# Substitutions in an antibody Fv against BphR

Our target was the GntR-type helix-turn-helix domain of BphR, an uncharacterized transcriptional regulator from Paraburkholderia xenovorans.

Target sequence: RSLIEATFQRLRADIVEGRLAAGSRLAIEDLKSRYEVSGGTVREALSLLVANNLVQTQAQRGFHVTPM

Starting Fv, numbered sequentially along each chain: VH: EVQLVESGGGLVQPGGSLRLSCAASGFSLSFYPIHWVRQAPGKGLEWVASITAFIGSTSYADSVKGRFTISADTSKNTAYLQMNSLRAEDTAVYYCARLELFMESLTMMILYWGQGTLVTVSS VL: DIQMTQSPSSLSASVGDRVTITCRASQSIGDNLAWYQQKPGKAPKLLIYSADYLQSGVPSRFSGSRSGTDFTLTISSLQPEDFATYYCQQVDLSLNVFTFGQGTKVEIK

Modelled complex:
């Protein structure tokens, strides 16, 4: 759980600071490599980001950084 | 395990005030939005309000705007619904709820509900 | 504003019947719809998410489908524990939309 929250905070910081661009697609395999965590950790962190409207989902299109 | 426990319901006169609590466990409400949904006796479900504590965002149904205030105390992992200027039509069981991201569909849907707390507004 | 029109408001059925409940959205909502079951004195329980995905632990006699803005919950062979009230709900976090249908009460004939 603390690894999931740490990954969430790293992702949030990258989004807020523009290192992950608004509207850009987030691929789980890329995020696993970027943050050096498991796929399960990435999925849980993404779930937290979606719950907080920092990331959006679309069926067949996956996860995207929220526009704006 | 995710659990939500509502409290603070009771009998109150029209024009009165009441504060409901939603104690969360098994997750941090700092990161997950909390929703209030109510159900008048013999009636359907009505969404009331939500809070996303992390970004400080709140949202309200038109029927309660200006009268109800949702808030959170992240140190107690508890959300609150302050209900002012209560009316007879506010009589309901009040549930707190949390959404879940379903990975198979990439959709957010309410999965977790509390047991509810009854608010009765009556002279 | 998006409205969810649920029909019928009530129905009577016998054990073993096929039961169909419909929810219509006033405009396109994609697959952003859930179905809930609620028994008296209990909180709602999720049955179907994203229009046609069955929630874990829900019997396979429950199914959902979508055609355009029309959503259907089907119980293929009604069981005694299925007598309850059923609700559809639209959920869209980006739009802050959490609209419930008005419910369908399924009663013993």
């Amino acid at each position: 759980r603390s690894l999931i929250e740490a990954t969430f905070q790293r992702l949030r910081a990258d989004i807020v600071e523009g290192r992950l661009a608004a509207g850009s697609r987030l691929a789980i395999e890329d995020l696993k490599s970027r943050y050096e965590v498991s796929g399960g950790t990435v999925r849980e962190a993404l779930s937290l980001l979606v719950a907080n409207n920092l990331v959006q989902t679309q069926a067949q299109r996956g996860f995207h950084v929220t526009p704006m | 395990e995710v659990q939500l426990v509502e409290s603070g319901g009771g009998l109150v006169q029209p024009g009165g005030s009441l504060r409901l609590s939603c104690a969360a466990s098994g997750f941090s409400l700092s990161f997950y939005p909390i929703h209030w949904v109510r159900q008048a006796p013999g009636k359907g479900l009505e969404w009331v309000a939500s809070i996303t504590a992390f970004i400080g965002s709140t949202s309200y149904a038109d029927s309660v705007k200006g009268r109800f205030t949702i808030s959170a105390d992240t140190s107690k992992n508890t959300a609150y619904l302050q209900m002012n200027s209560l009316r007879a039509e506010d009589t309901a069981v009040y549930y707190c709820a949390r959404l879940e991201l379903f990975m198979e569909s990439l959709t957010m849907m309410i999965l977790y509900w509390g047991q509810g707390t009854l608010v009765t507004v009556s002279s | 504003d998006i409205q969810m029109t649920q029909s019928p408001s009530s129905l009577s059925a016998s054990v073993g019947d096929r039961v169909t409940i419909t929810c219509r959205a006033s405009q396109s909502i994609g697959d952003n719809l859930a179905w809930y079951q609620q028994k008296p004195g209990k909180a709602p329980k999720l049955l179907i998410y994203s229009a046609d995905y069955l929630q874990s632990g829900v019997p396979s006699r429950f199914s959902g489908s979508r055609s355009g803005t029309d959503f259907t919950l089907t119980i293929s062979s009604l069981q005694p524990e299925d007598f309850a009230t059923y609700y559809c709900q639209q959920v869209d976090l980006s739009l802050n939309v959490f609209t419930f249908g008005q419910g369908t009460k399924v009663e013993i004939k």

Every structure and binding change you will meet here was predicted by a computational model, not measured.

## Trial 1: heavy-chain glutamine in place of Gly26, histidine in place of Leu106

We began with the starting Fv as the template. Gly26 had no lasting target contact. Leu106, in CDR-H3, lay against the target's Thr57, Gly62 and Phe63, its backbone hydrogen-bonded to Thr57.

This variant was expected to be a weaker binder. Gln26 reached nothing, while histidine still hydrogen-bonded to Thr57 but traded Gly62 for Gln58 and Ala59. Perhaps the polar ring fitted less well.

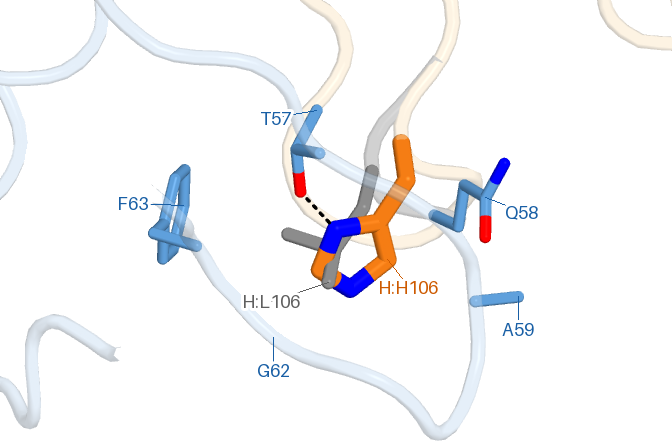
Histidine (orange) in place of heavy-chain Leu106 (gray), with target Thr57, Gln58, Ala59, Gly62 and Phe63 (blue). Each close-up shows one of several predicted models, with close polar atoms joined by dashes; a bond that most other predictions lack is treated as absent in the text.

## Trial 2: heavy-chain phenylalanine in place of Tyr32, isoleucine in place of Leu106

Tyr32, in CDR-H1, rested on the target's Leu48, and Leu106 on the patch around Thr57.

The prediction was again a weaker binder. The complex could not be placed reliably, so we could blame neither the lost hydroxyl nor the shifted branch point.

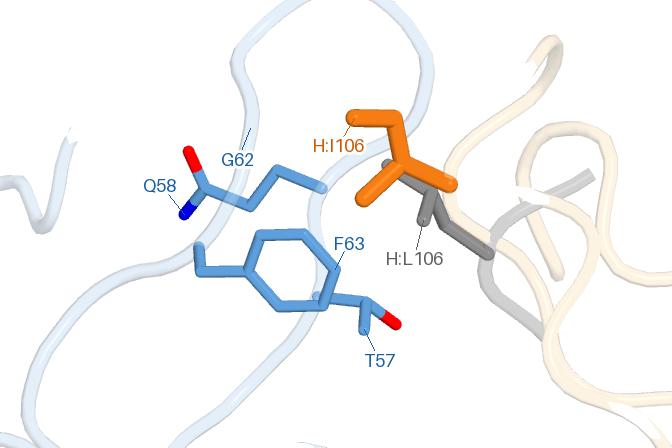
Isoleucine in place of heavy-chain Leu106, near target Thr57, Gly62 and Phe63.

## Trial 3: heavy-chain isoleucine in place of Ser30, threonine in place of Leu101

Ser30 only grazed the target's Asn52, whereas Leu101 nestled against its Ser47, Val50 and Phe63.

A much weaker binder was expected, with no dependable pose. Short, polar threonine may have left that largely hydrophobic patch underfilled.

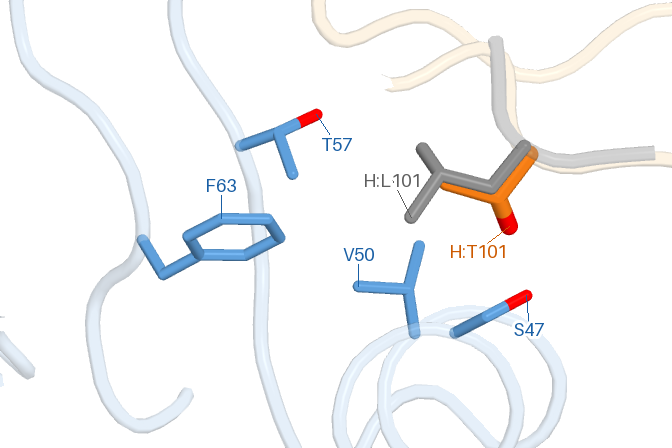
Threonine in place of heavy-chain Leu101, overlaid on the template's pose, near target Ser47, Val50 and Phe63.

## Trial 4: heavy-chain leucine in place of Ile55

Ile55, in CDR-H2, just brushed the target's Asn52.

Predicted binding was essentially unchanged, and we kept the template. Leucine made no steady contact, suggesting that the original touch mattered little.

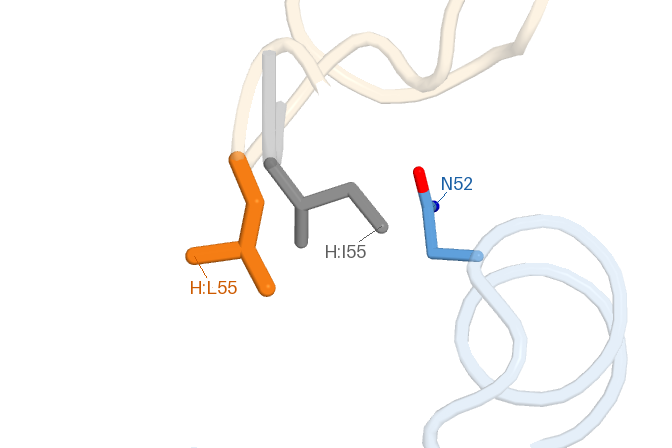
Leucine in place of heavy-chain Ile55, near target Asn52.

## Trial 5: heavy-chain phenylalanine in place of Tyr32, aspartate in place of Thr52

Here Tyr32 met the target's Leu48, and Thr52 leaned on its Asn52.

The pair was expected to make a far weaker binder. Its pose was uncertain, but burying aspartate's charge without a partner could have been costly.

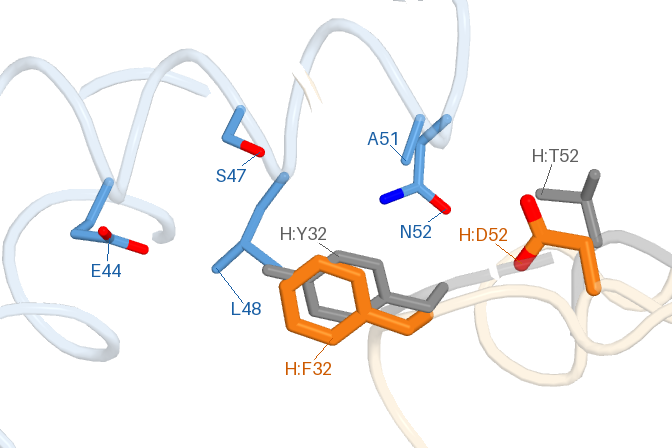
Phenylalanine in place of heavy-chain Tyr32 and aspartate in place of Thr52, near target Leu48 and Asn52.

## Trial 6: heavy-chain leucine in place of Tyr32, threonine in place of Met103

While Tyr32 touched the target's Leu48, Met103 stretched across its Arg43 and Phe63.

Out came a much weaker predicted binder, lacking a trustworthy pose. Threonine may have fallen short of methionine's partners, though two side chains shrank at once.

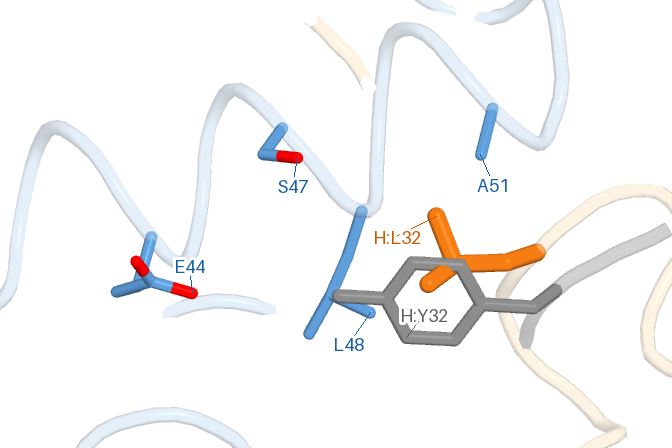
Leucine in place of heavy-chain Tyr32, overlaid on the template's pose, near target Glu44 and Leu48.

## Trial 7: heavy-chain valine in place of Met103

Now Met103, with its contacts to the target's Arg43 and Phe63, changed alone.

Valine was expected to give a weaker binder. No pose was secure, but since valine is also hydrophobic, lost reach was a plausible cause.

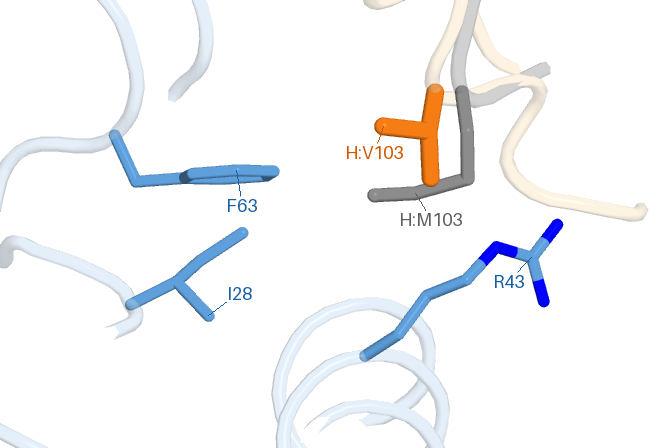
Valine in place of heavy-chain Met103, near target Ile28, Arg43 and Phe63.

## Trial 8: heavy-chain glutamine in place of Phe27, tryptophan in place of Leu101

Phe27 made no sustained target contact; Leu101 sat against the target's Ser47, Val50 and Phe63.

The expectation was a far weaker binder, and its placement was unresolved. Tryptophan may have crowded the patch, or losing Phe27 may have unsettled CDR-H1.

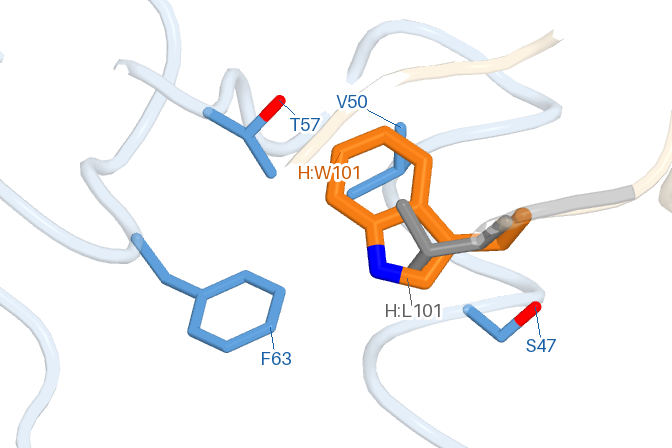
Tryptophan in place of heavy-chain Leu101, overlaid on the template's pose, near target Ser47, Val50 and Phe63.

## Trial 9: heavy-chain asparagine in place of Ile55, isoleucine in place of Leu106

Ile55 skimmed the target's Asn52, and Leu106 covered its Thr57, Gly62 and Phe63.

This combination was predicted to be a weaker binder, with no reliable contacts to explain why. Isoleucine at 106 had now appeared in two losses, making it a suspect.

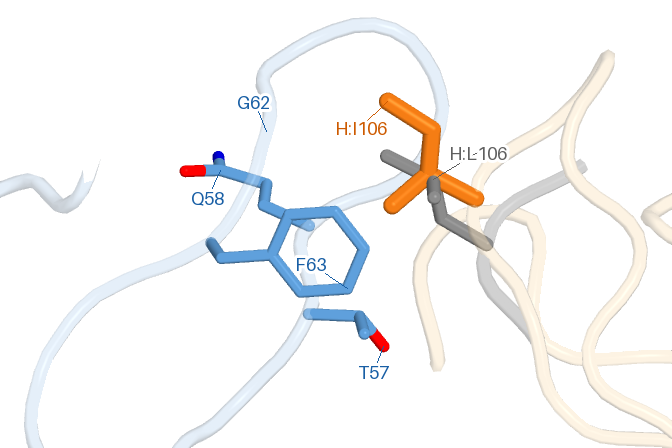
Isoleucine in place of heavy-chain Leu106, beside target Thr57, Gln58, Gly62 and Phe63.

## Trial 10: heavy-chain phenylalanine in place of Met103

We came back to Met103, lying against the target's Arg43 and Phe63.

The variant was expected to be a stronger binder and became the template. Phenylalanine kept both partners. Its broad, rigid ring probably covered them better, as aromatic rings suit both arginine and other rings. That also fitted the losses with the smaller valine and threonine.

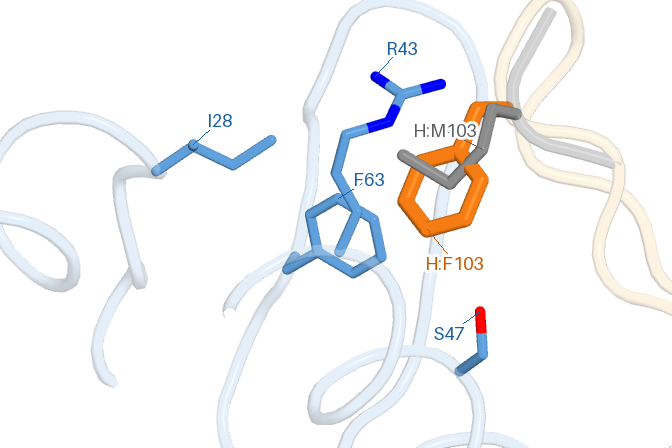
Phenylalanine in place of heavy-chain Met103, near target Arg43, Ser47 and Phe63.

## Trial 11: heavy-chain arginine in place of Ser30, light-chain isoleucine in place of Leu93

In this template, Ser30 had no stable target contact, and Leu93, in CDR-L3, grazed the target's Val50.

Together they gave a stronger predicted binder, and both were carried forward. Ile93 settled against the target's Asn53, and heavy-chain Phe31 picked up a contact with its Gln9. The added packing may have outweighed Arg30's approach to the like-charged target Arg1, but neither substitution was tested alone.

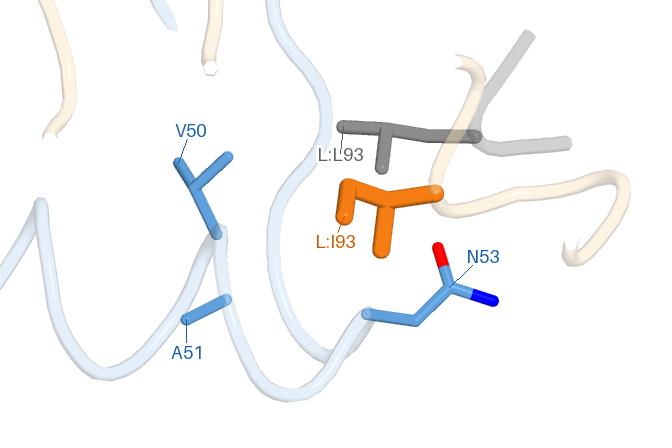
Isoleucine in place of light-chain Leu93, near target Val50, Ala51 and Asn53.

## Trial 12: heavy-chain isoleucine in place of Ser28, glutamate in place of Ile55

Ser28 lightly touched the target's Glu5, and Ile55 now rested against its Asn52.

A far weaker binder was predicted. Ile28 kept the light touch, while Glu55 lost Asn52. So small a change in contacts hardly explained the drop, though the new charge may have contributed.

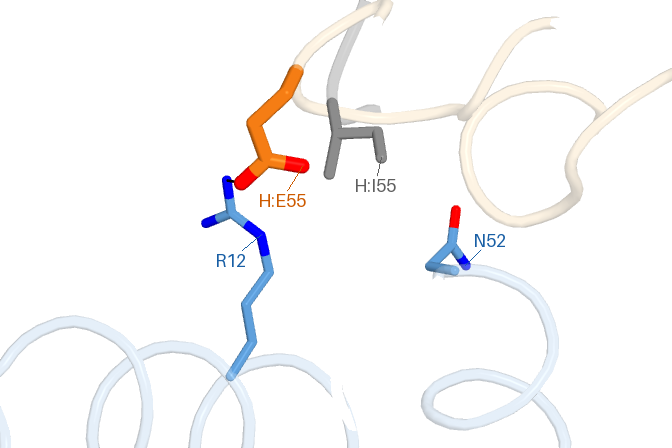
Glutamate in place of heavy-chain Ile55, near target Arg12 and Asn52.

## Trial 13: heavy-chain glycine in place of Pro33, valine in place of Leu106

Pro33 sat on the target's Ala51, and Leu106 still held the Thr57 patch.

We were left with a weaker expected binder, in a shifted pose. Valine retained leucine's contacts, but glycine lost Ala51. Heavy-chain Phe31 slid off the target's Phe8, Gln9 and Leu48 toward Ile4. Heavy-chain Arg30 gained a salt bridge to target Glu5, and heavy-chain Ala53 a backbone hydrogen bond to target Asn52, apparently without compensating. Proline's rigidity may have held CDR-H1 in register.

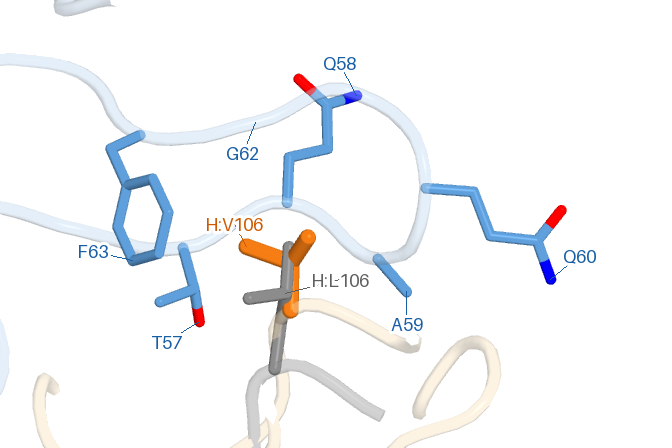
Valine in place of heavy-chain Leu106, near target Thr57, Gly62 and Phe63.

## Trial 14: heavy-chain tyrosine in place of Arg30, glutamate in place of Phe31

Arg30 lay near the target's Arg1. Phe31 contacted its Glu5, Phe8, Gln9 and Leu48, with a backbone hydrogen bond to Asn52.

This one was expected to be a much weaker binder. Tyr30 merely brushed Glu5 and Gln9. Glu31 kept only the Leu48 packing and brought negative charge beside Glu5, so lost aromatic packing and repulsion were the likely causes.

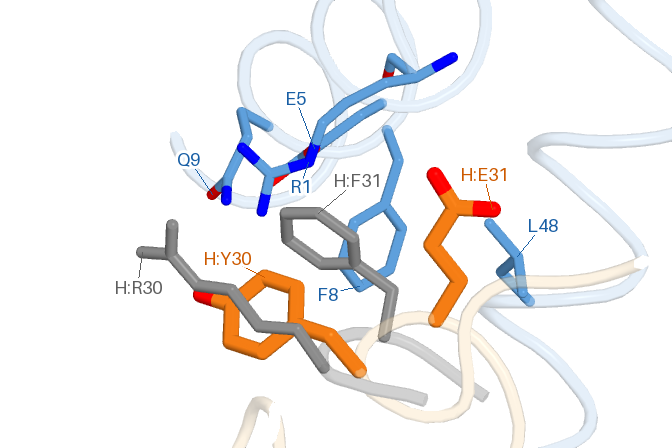
Tyrosine in place of heavy-chain Arg30 and glutamate in place of Phe31, near target Arg1, Glu5, Phe8 and Leu48.

## Trial 15: heavy-chain lysine in place of Leu101, isoleucine in place of Leu106

Both leucines touched the target's Phe63, with Leu101 also on Ser47 and Val50, and Leu106 on Thr57 and Gly62.

The model pointed to a far weaker binder, without a convincing pose. Lysine's charge probably suited the hydrophobic patch poorly, though isoleucine may have shared the blame.

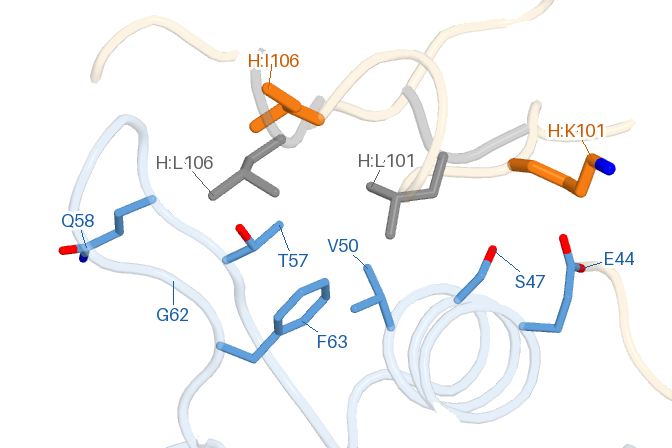
Lysine in place of heavy-chain Leu101 and isoleucine in place of Leu106, near target Val50, Thr57 and Phe63.

## Trial 16: heavy-chain glutamine in place of both Arg30 and Tyr32

Arg30 remained close to the target's Arg1. Tyr32 touched its Leu48 and, in this template, hydrogen-bonded to its Glu44.

The result was expected to be a stronger binder, and both glutamines stayed. Gln30 had no steady contact, and Gln32 kept Leu48 without the hydrogen bond. Heavy-chain Phe103 gained the target's Ser47, while Phe31 lost its Gln9. Relief of charge repulsion may have helped, but the two substitutions could not be separated.

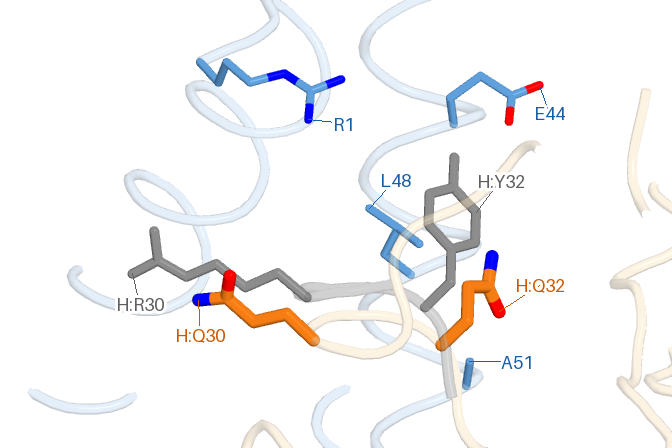
Glutamine in place of heavy-chain Arg30 and Tyr32, near target Arg1, Glu44 and Leu48.

## The final design

That variant was the best overall, carrying heavy-chain Gln30, Gln32 and Phe103 and light-chain Ile93. It was expected to be a far stronger binder than the start, with moderate confidence in its modelled interface.

Final sequence: VH: EVQLVESGGGLVQPGGSLRLSCAASGFSLQFQPIHWVRQAPGKGLEWVASITAFIGSTSYADSVKGRFTISADTSKNTAYLQMNSLRAEDTAVYYCARLELFFESLTMMILYWGQGTLVTVSS VL: DIQMTQSPSSLSASVGDRVTITCRASQSIGDNLAWYQQKPGKAPKLLIYSADYLQSGVPSRFSGSRSGTDFTLTISSLQPEDFATYYCQQVDISLNVFTFGQGTKVEIK

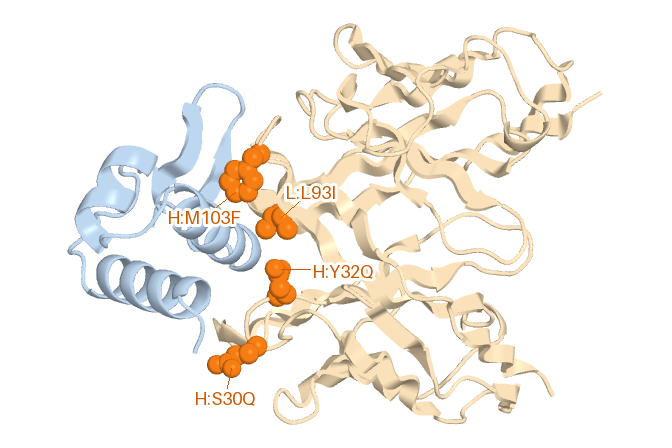
The final complex, with the target pale blue, the binder pale orange and the changed side chains as orange spheres.

## What the predictions favored

So what did this target want? Around its Phe63, the predictions favored well-fitted hydrophobic side chains from CDR-H3: an aromatic ring at 103 against Arg43, and leucines at 101 and 106. Only the gain at 103 was isolated, since the leucines were always changed in pairs with another residue.

Along the target's helices, they favored keeping heavy-chain Phe31 against Phe8 and Leu48, Pro33 against Ala51, and an uncharged Thr52 against Asn52. Heavy-chain Phe54, on target Phe8, Arg12 and Asn52, and Met108, on Val50 and Ala51, also carried the interface but went untested. Neutral glutamines suited heavy-chain 30 and 32 together. The light chain contributed little contact, ending with Ser94 on the target's Gln56.

The heavy-chain changes to avoid, mostly on evidence from paired substitutions, were short side chains at 103, glycine at 33, isoleucine at 106, very bulky or polar residues at 101, and negative charge at 31, 52 or 55.